Changes to an antibody Fv modelled against a Flavobacteriaceae response regulator

The target was a response regulator receiver domain-containing protein from Flavobacteriaceae.

Target sequence: MIHMKKMKIAIVDDNIVFRKLTKIAIEHSDSKDVEVLLFENGQEAFDYIKTYIEDKEQLPKVILLDLNMPVMDGWQFLEETLPINKSHSLNLVIYIVSSSNNDEDIERAKTLSDVKGYLVKPINITQINSLIAELQ

Starting Fv, with heavy (HC) and light (LC) chains each numbered sequentially: VH: EVQLVESGGGLVQPGRSLRLSCTTSGFDFSDFYMSWFRQAPGKGLEWVGFIRNIFDGYTAEYAAFVKGRFTISRDDSRSIAYLQMTSLKPEDTAVYYCSRNDLLFGADDYWGQGTLVTVSS VL: DILMTQTPLSLSVTPGQPASISCKSSQSEKWQFITPDPYWYLQKPGQSPQLLIYEESNLASGVPERFSGSGSGTDFTLKIRRVEAEDVGVYYCMQKYGTKSTFGQGTKVEIK

Here is the predicted structure of the unmutated complex.
Amino acid sequence: MIHMKKMKIAIVDDNIVFRKLTKIAIEHSDSKDVEVLLFENGQEAFDYIKTYIEDKEQLPKVILLDLNMPVMDGWQFLEETLPINKSHSLNLVIYIVSSSNNDEDIERAKTLSDVKGYLVKPINITQINSLIAELQ
Amino acid sequence: EVQLVESGGGLVQPGRSLRLSCTTSGFDFSDFYMSWFRQAPGKGLEWVGFIRNIFDGYTAEYAAFVKGRFTISRDDSRSIAYLQMTSLKPEDTAVYYCSRNDLLFGADDYWGQGTLVTVSS
Amino acid sequence: DILMTQTPLSLSVTPGQPASISCKSSQSEKWQFITPDPYWYLQKPGQSPQLLIYEESNLASGVPERFSGSGSGTDFTLKIRRVEAEDVGVYYCMQKYGTKSTFGQGTKVEIK
């Protein structure tokens, strides 16, 4: 019997409340074949991706990415990750989830084809669950 | 039981300042964003602004009409949100409400009973 | 800026009959902000607003199932399957766009 692999969703955000509640909301939704990975900053998330760069089943399909984080912020994470997303065909899909509403950040995000949306906190978890369901 | 109570309203002359407080209990205050709304007598609801929690840097957002006159702040150790109003105008006369904002749904799910601010000479 | 237009502005209903309130948003942009679908609030006479519907169709805790929300594009609807005396008050739709929240004008619901 072949086990179904769960689709992995990464939450990269230093907001512990956001990480924990979002994980619960995603895992208890109608999308029961989802595993949520939690990272406190861009460095943890990037290190995970590098570790499993040759094992795509371990990689998240969707990354919910905060911009303002310690150690490695969201822009630094994108700078390091997008080149390998392309060169290794990882097919990572990124949604920025940030408290920043300034036009400069939004316009910058638009220039990045791997960034599929810009969600300003407080978010819409129902929309996030719908996006996840479309990718399954 | 979730409770929010606004205070600090009253009669104030145009051009003066007033600080409203929203005292909360029954939930983990630091986990939530906090919103302010107002309702002029006989009029509809109007959003004033909100403040994020400590994990999102206590950043605040405001309606366009505020034009720098109001400041939202919070004291997590006391579970109180504040609305500091300056340069008050007669059109700021309203009942002011605070609410708890759920950061996942963006929903203002619990509201206080309101405090009346009257700006008149 | 978003405009939220509610219709009707006033509604008089016989108890037990259905009621429907429409709300139209001037905003349809989808990429830059995945904007939440509208929220619905009820303000009963002499009370603070209470949340009825969040994110278009989700009932808030404790809200009777006779309430429902739906929408398509920029057009949103609140329905009350069978109006009861306790449902009187002013109903507001509200939409978030980016960080800004905008209310409709309100719909006053009365019992005939």

All structures and binding effects described here were predicted by computation, and none was measured.

The first design carried HC Y33K, which was predicted to make the antibody bind far worse. HC Tyr33 had rested against target Lys121 and Pro122, whereas the variant could not be placed reliably on the target. The change probably removed a flat surface suited to the proline ring while bringing a positive charge close to the target lysine. The starting sequence remained the working design.

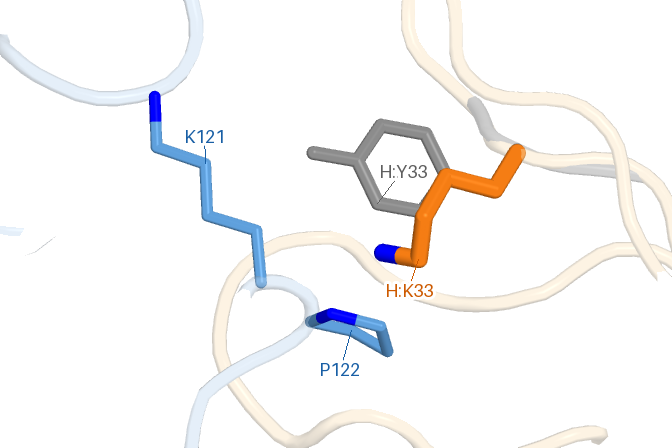
HC Y33K laid onto the earlier pose beside target Lys121 and Pro122, with the old side chain gray, the new one orange and target residues blue. Dashes in these pictures mark polar contacts in a single prediction; only those that persist from model to model count as bonds in the text.

With LC P36Q, the antibody was computed to bind about as before. LC Pro36 had lain against target Asn124; the glutamine only grazed target Gln127, and the backbone hydrogen bond from LC Thr35 to that residue disappeared. These contacts appeared to contribute little, and the change was not kept.

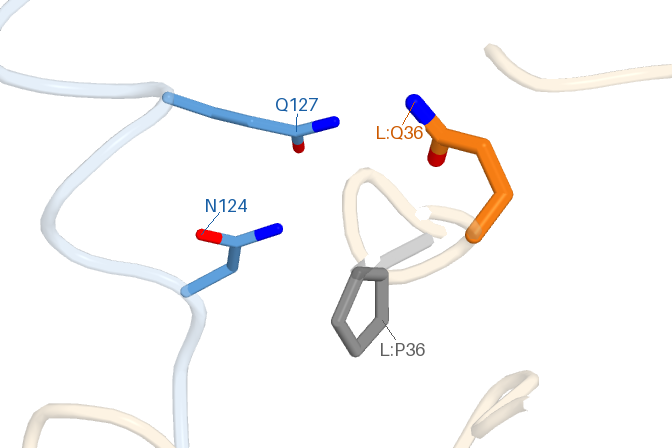
LC P36Q with target Asn124 and Gln127.

Relative to the working design, HC Y33R/F55L with LC D37Q gave a far poorer predicted binder. HC Tyr33 had met target Lys121 and Pro122, HC Phe55 had covered target Asn15, Ile16 and Val17, and LC Asp37 had brushed target Asn124 and Gln127. No dependable complex emerged afterwards. The changes could not be separated, although a second failure with a basic residue at HC position 33 was consistent with repulsion by target Lys121.

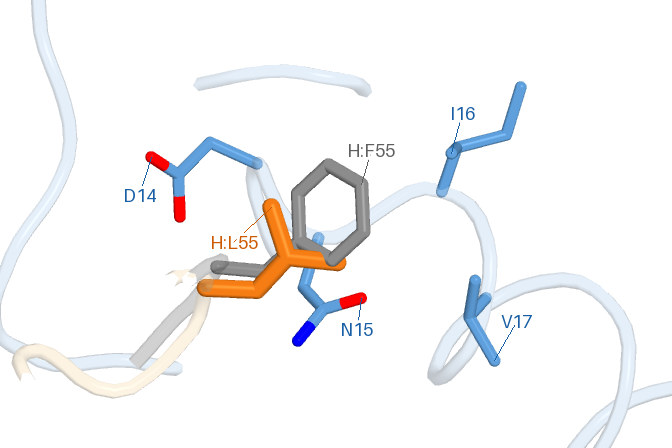
HC F55L with target Asp14, Asn15, Ile16 and Val17.

With HC R52S/D102E, the modelled association deteriorated sharply. HC Arg52 had hydrogen-bonded to the target backbone at Ser99 and Lys121, while HC Asp102 had scarcely reached target Pro122. The variant had no trustworthy binding geometry. Serine is too short to replace the reach of arginine, making it the likelier cause, though it was not tested alone.

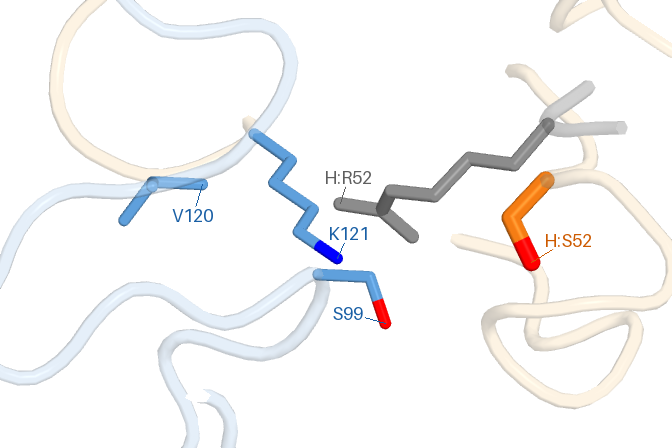
HC R52S with target Ser99, Val120 and Lys121.

With HC D31E applied, binding was expected to be maintained. The aspartate had touched target Val17, but the longer glutamate found no lasting partner. Elsewhere, LC Glu29 gained a salt bridge to target Lys110 and LC Pro36 lost contact with target Asn124. Neither acid is a natural match for valine, which may explain the indifference. The working design kept its aspartate.

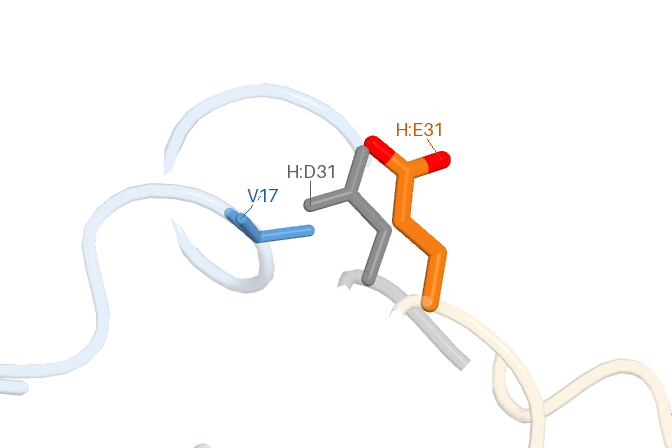
HC D31E with target Val17.

HC R52N/L104N was predicted to make the antibody bind much worse, and no credible complex was obtained. Besides removing the arginine that bonded to the target backbone, it replaced a leucine nestled among target Phe18, Leu21, Thr22 and Ile123. A short, polar asparagine would probably suit that largely hydrophobic patch poorly, but either change might have accounted for the loss.

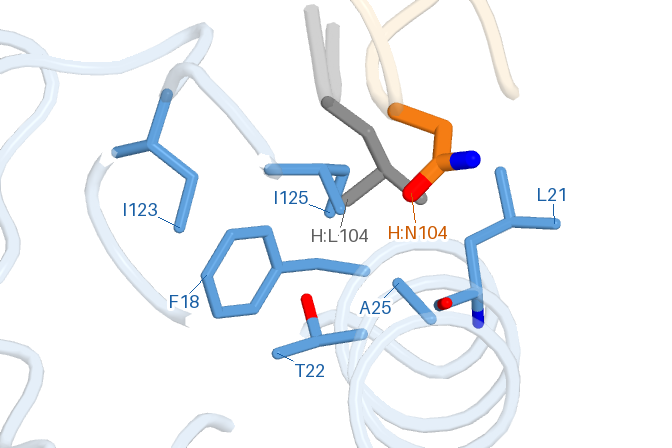
HC L104N with target Phe18, Leu21, Thr22, Ile123 and Ile125.

Carrying HC F50L and LC E55N, the antibody bound about as readily as before in the prediction. HC Leu50 preserved the phenylalanine's contact with target Pro122. LC Glu55 had hydrogen-bonded to the side chain and backbone of target Thr126, and the asparagine bonded to target Asn124 and Thr126. Among other shifts, HC Gly106 gained a backbone bond to target Ile123, while LC Ile34 left target Leu119 and Gln127. Each replacement seemed to do much the same job as the original, and neither was retained.

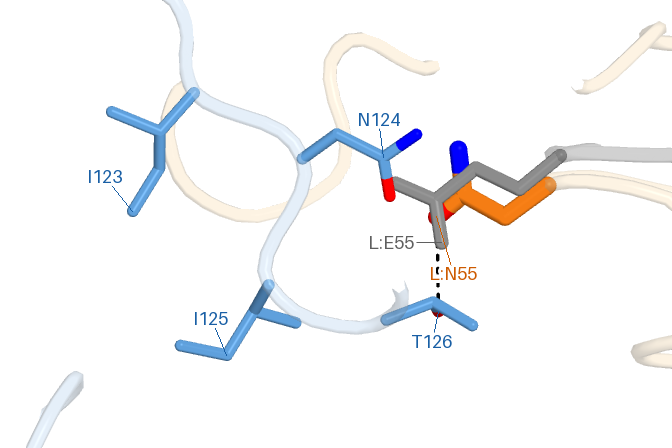
LC E55N with target Ile123, Asn124, Ile125 and Thr126.

Compared with the working design, HC N53R produced a much poorer computed binder. The asparagine had made only marginal contact with target Asn15, yet the arginine variant could not be positioned with confidence. So small a contact did not explain the loss, although the site may have been unable to accommodate a long, charged side chain.

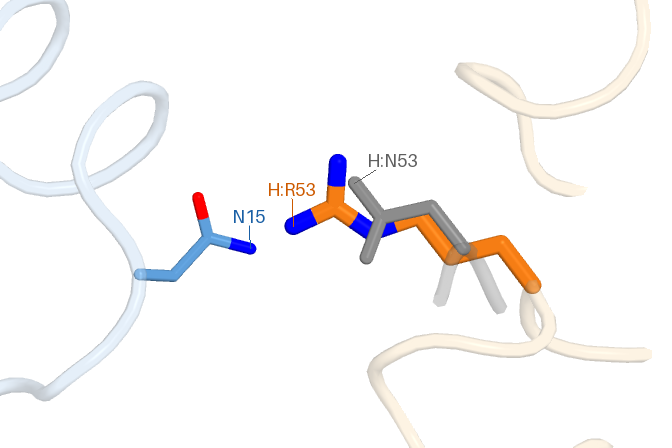
HC N53R with target Asn15.

With HC F55G, the predicted association improved, and this became the working design. The phenylalanine had lain across target Asn15, Ile16 and Val17, whereas glycine barely reached target Asp14 and Asn15. Reduced contact does not itself explain a gain. Removing the ring may have relieved crowding, or glycine may have let the second HC binding loop settle more comfortably.

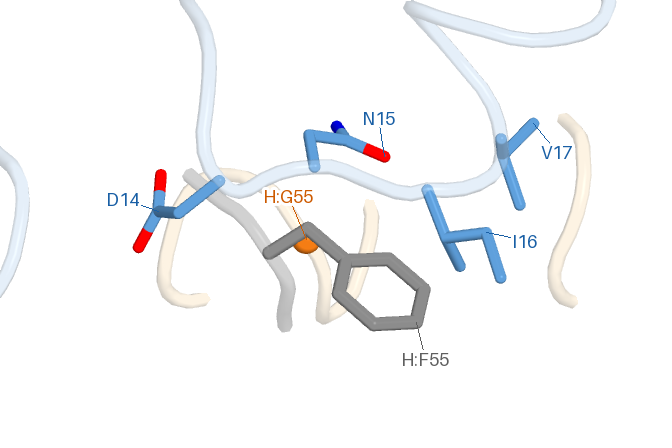
HC F55G with target Asp14, Asn15, Ile16 and Val17.

With HC L103F/F105Y added, modelled binding was enhanced, and both changes were carried forward. HC Leu103 had packed against target Phe18; the phenylalanine also reached target Val17, Leu21 and Pro122 and kept the backbone hydrogen bond to target Ile123. HC Tyr105 lay against target Ile125 as its predecessor had. New hydrogen bonds joined HC Glu61 to target Asn101 and the backbone of HC Gly106 to that of target Ile123. Fuller coverage of the hydrophobic patch was a plausible explanation, but neither change could be credited alone.

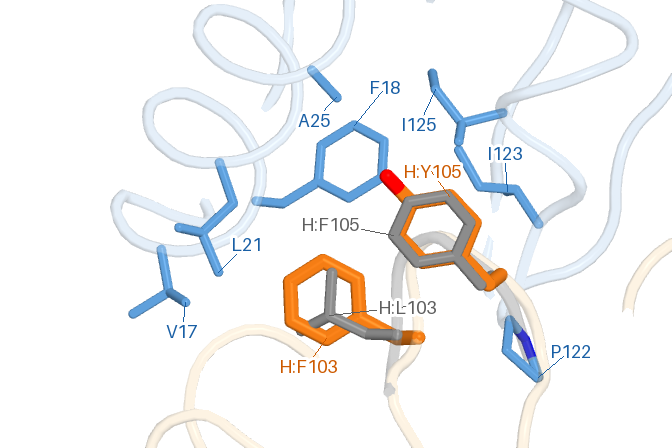
HC L103F/F105Y with target Val17, Phe18, Leu21, Pro122, Ile123 and Ile125.

HC Y33G/F103I with LC F33W was computed to make the antibody bind worse. HC Gly33 lost the tyrosine's contacts with target Lys121 and Pro122, and HC Ile103 retained only target Val17 and Phe18. LC Phe33 had by then settled among target Tyr95, Leu119, Gln127, Ile128 and Leu131, whereas tryptophan merely skimmed target Ile106 and Tyr118. The backbone bonds to target Ile123 and Ile125 were also partly lost or rearranged. Thinner packing at several sites probably contributed, and the design was set aside.

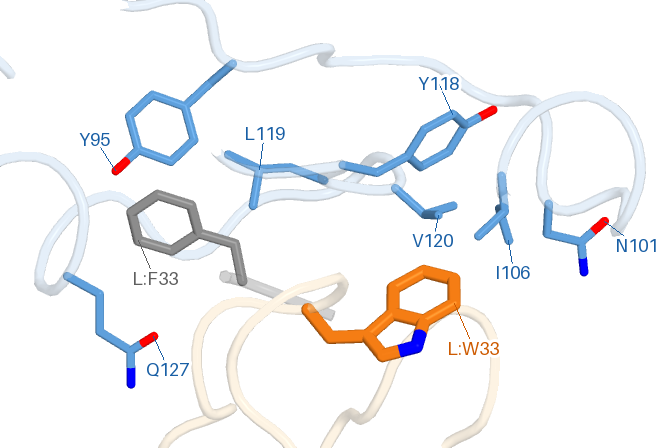
LC F33W with target Tyr95, Ile106, Tyr118, Leu119 and Gln127.

After LC Q32P, the antibody was predicted to bind as before. LC Gln32 had contacted target Lys116 and Gly117 and formed a backbone hydrogen bond with target Tyr118. Proline, which lacks a backbone amide hydrogen, made only glancing contact with that tyrosine. LC Ile34 meanwhile took over target Leu119 and Gln127 from LC Phe33, suggesting that this loop could compensate by rearranging. The change was not adopted.

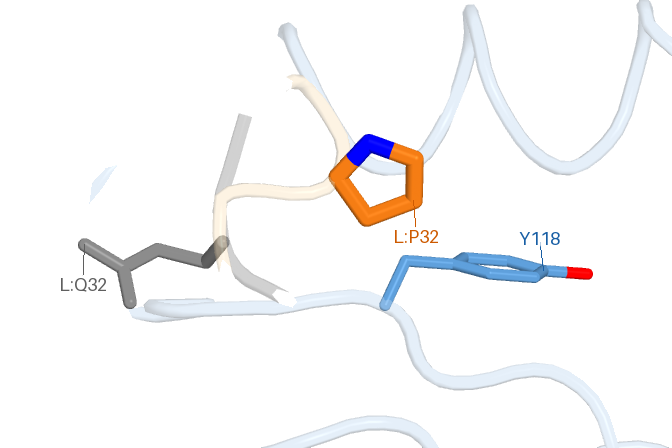
LC Q32P beside target Tyr118, with the earlier binder laid onto the new pose.

Relative to the working design, HC L104F made a far poorer predicted binder. The leucine had contacted target Leu21, Thr22, Ile123 and Ile125, with a backbone hydrogen bond to the last. Phenylalanine reached target Ala25 but gave up both that bond and the Ile123 contact. HC Phe103 also left target Pro122, and HC Asn53 and Glu61 lost their respective bonds to target Asn15 and Asn101. The rigid ring probably fitted badly enough to disturb the wider interface.

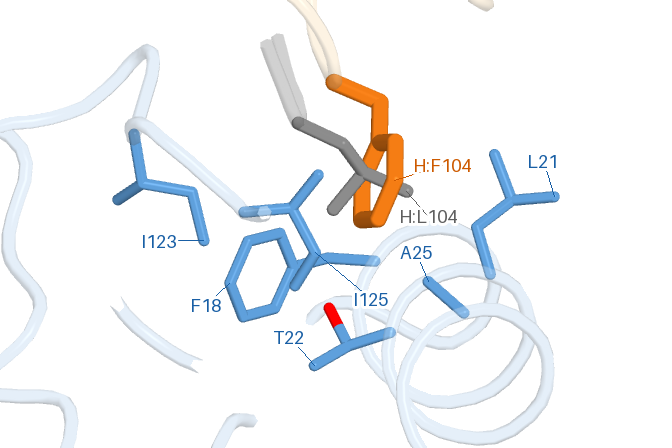
HC L104F with target Leu21, Thr22, Ala25, Ile123 and Ile125.

With HC R52L and LC F33K/E55P, the computed association deteriorated severely, leaving no reliable arrangement to inspect. Leucine could not reproduce the bonds from HC Arg52 to target Ser99 and Lys121. Lysine introduced charge where LC Phe33 had met a mostly hydrophobic surface, and proline removed the LC Glu55 side chain that had bonded to target Ile125 and Thr126. Any of these might have contributed.

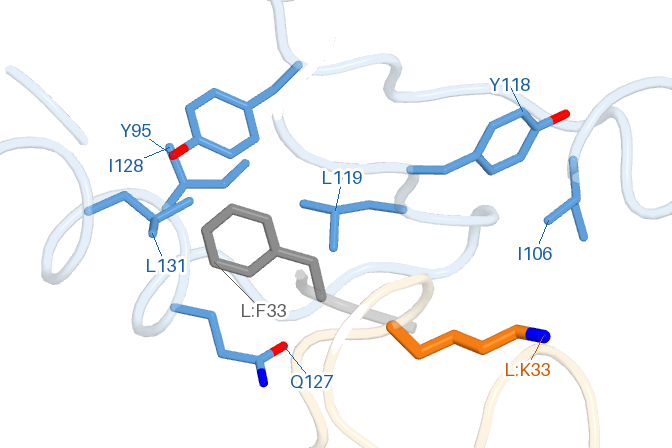
LC F33K with target Tyr95, Leu119, Gln127, Ile128 and Leu131.

With HC D56Y and LC I34P applied, binding was expected to be greatly reduced, and the variant's placement was uncertain. Despite lying near the like charge of target Asp13, HC Asp56 had formed a salt bridge with target Lys121 and a hydrogen bond with target Asn15. LC Ile34 had only brushed target Ile106 and Tyr118. Exchanging the charge pair for a bulky ring seemed the likelier cause, although proline might also have distorted the LC loop.

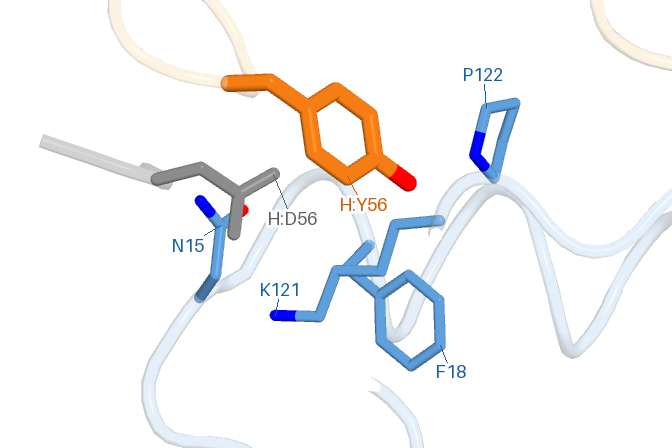
HC D56Y with target Asn15, Phe18, Lys121 and Pro122.

HC L104R with LC E55R/S101F was predicted to make the antibody bind better, and all three changes entered the working design. HC Arg104 kept the leucine's packing with target Leu21 and Thr22 and its backbone bond to target Ile125, and added a hydrogen bond to the backbone of target Leu21. Its flexible hydrocarbon stem may have stood in for leucine as a ring could not. LC Arg55 gave up the glutamate's hydrogen bonds, lay along target Thr126 and Gln127, and bonded to target Ser130. LC Phe101 just reached target Pro122, where serine had made no stable contact. HC Tyr105 also gained a backbone bond to target Ile123, although HC Glu61 lost its bond to target Asn101. The share of each change remained unresolved.

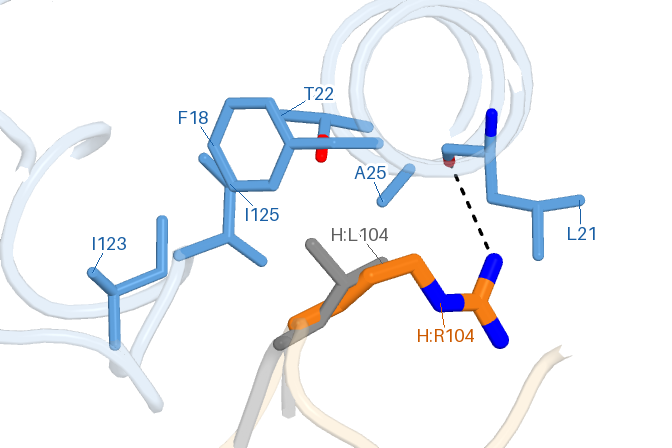
HC L104R with target Leu21, Thr22, Ile123 and Ile125.

Given HC F103I, the antibody was modelled to bind about as before, and the change was not kept. Isoleucine still met target Val17, Phe18 and Leu21 but lacked the phenylalanine's contact with target Pro122 and backbone bond to target Ile123. HC Arg104 lost its hydrogen bond to target Leu21, while LC Ile34 gained contact with target Leu131. In this background, a hydrophobic side chain without a ring appeared sufficient.

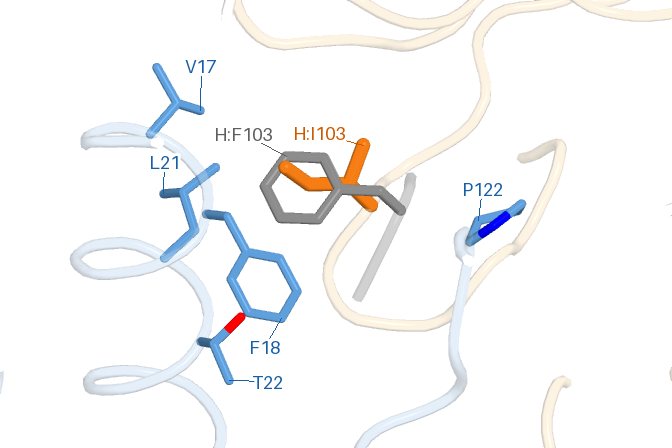
HC F103I with target Val17, Phe18, Leu21 and Pro122.

The best design overall combined HC F55G/L103F/L104R/F105Y with LC E55R/S101F. Its interface was modelled with confidence, and it was predicted to bind far better than the starting Fv.

Final sequence: VH: EVQLVESGGGLVQPGRSLRLSCTTSGFDFSDFYMSWFRQAPGKGLEWVGFIRNIGDGYTAEYAAFVKGRFTISRDDSRSIAYLQMTSLKPEDTAVYYCSRNDFRYGADDYWGQGTLVTVSS VL: DILMTQTPLSLSVTPGQPASISCKSSQSEKWQFITPDPYWYLQKPGQSPQLLIYRESNLASGVPERFSGSGSGTDFTLKIRRVEAEDVGVYYCMQKYGTKFTFGQGTKVEIK

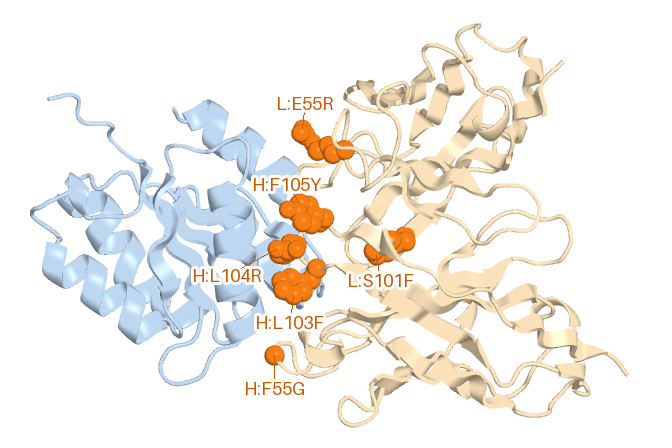
The whole final complex, with the target pale blue, the binder pale orange and side chains that differ from the start shown as orange spheres.

Taken together, the predictions favored a binder that surrounded target Lys121 and Pro122 with an aromatic HC Tyr33, a hydrogen-bonding HC Arg52 and an acidic HC Asp56. Every design altering these fared worse, although only Tyr33 was changed alone. On the target helix bearing Val17, Phe18 and Leu21, they favored phenylalanine or isoleucine at HC position 103 and a side chain with an aliphatic stem, leucine or arginine, at 104, with that loop's backbone bonded to target Ile123 and Ile125. Glycine was preferred to phenylalanine at HC position 55.

The light chain appeared more permissive. LC positions 32 and 36 each tolerated a change, and LC position 55 accommodated different hydrogen-bonding side chains near target Thr126, while phenylalanine remained the best-supported choice at LC position 33. The predictions argued most directly against lysine at HC position 33, arginine at HC position 53 and phenylalanine at HC position 104.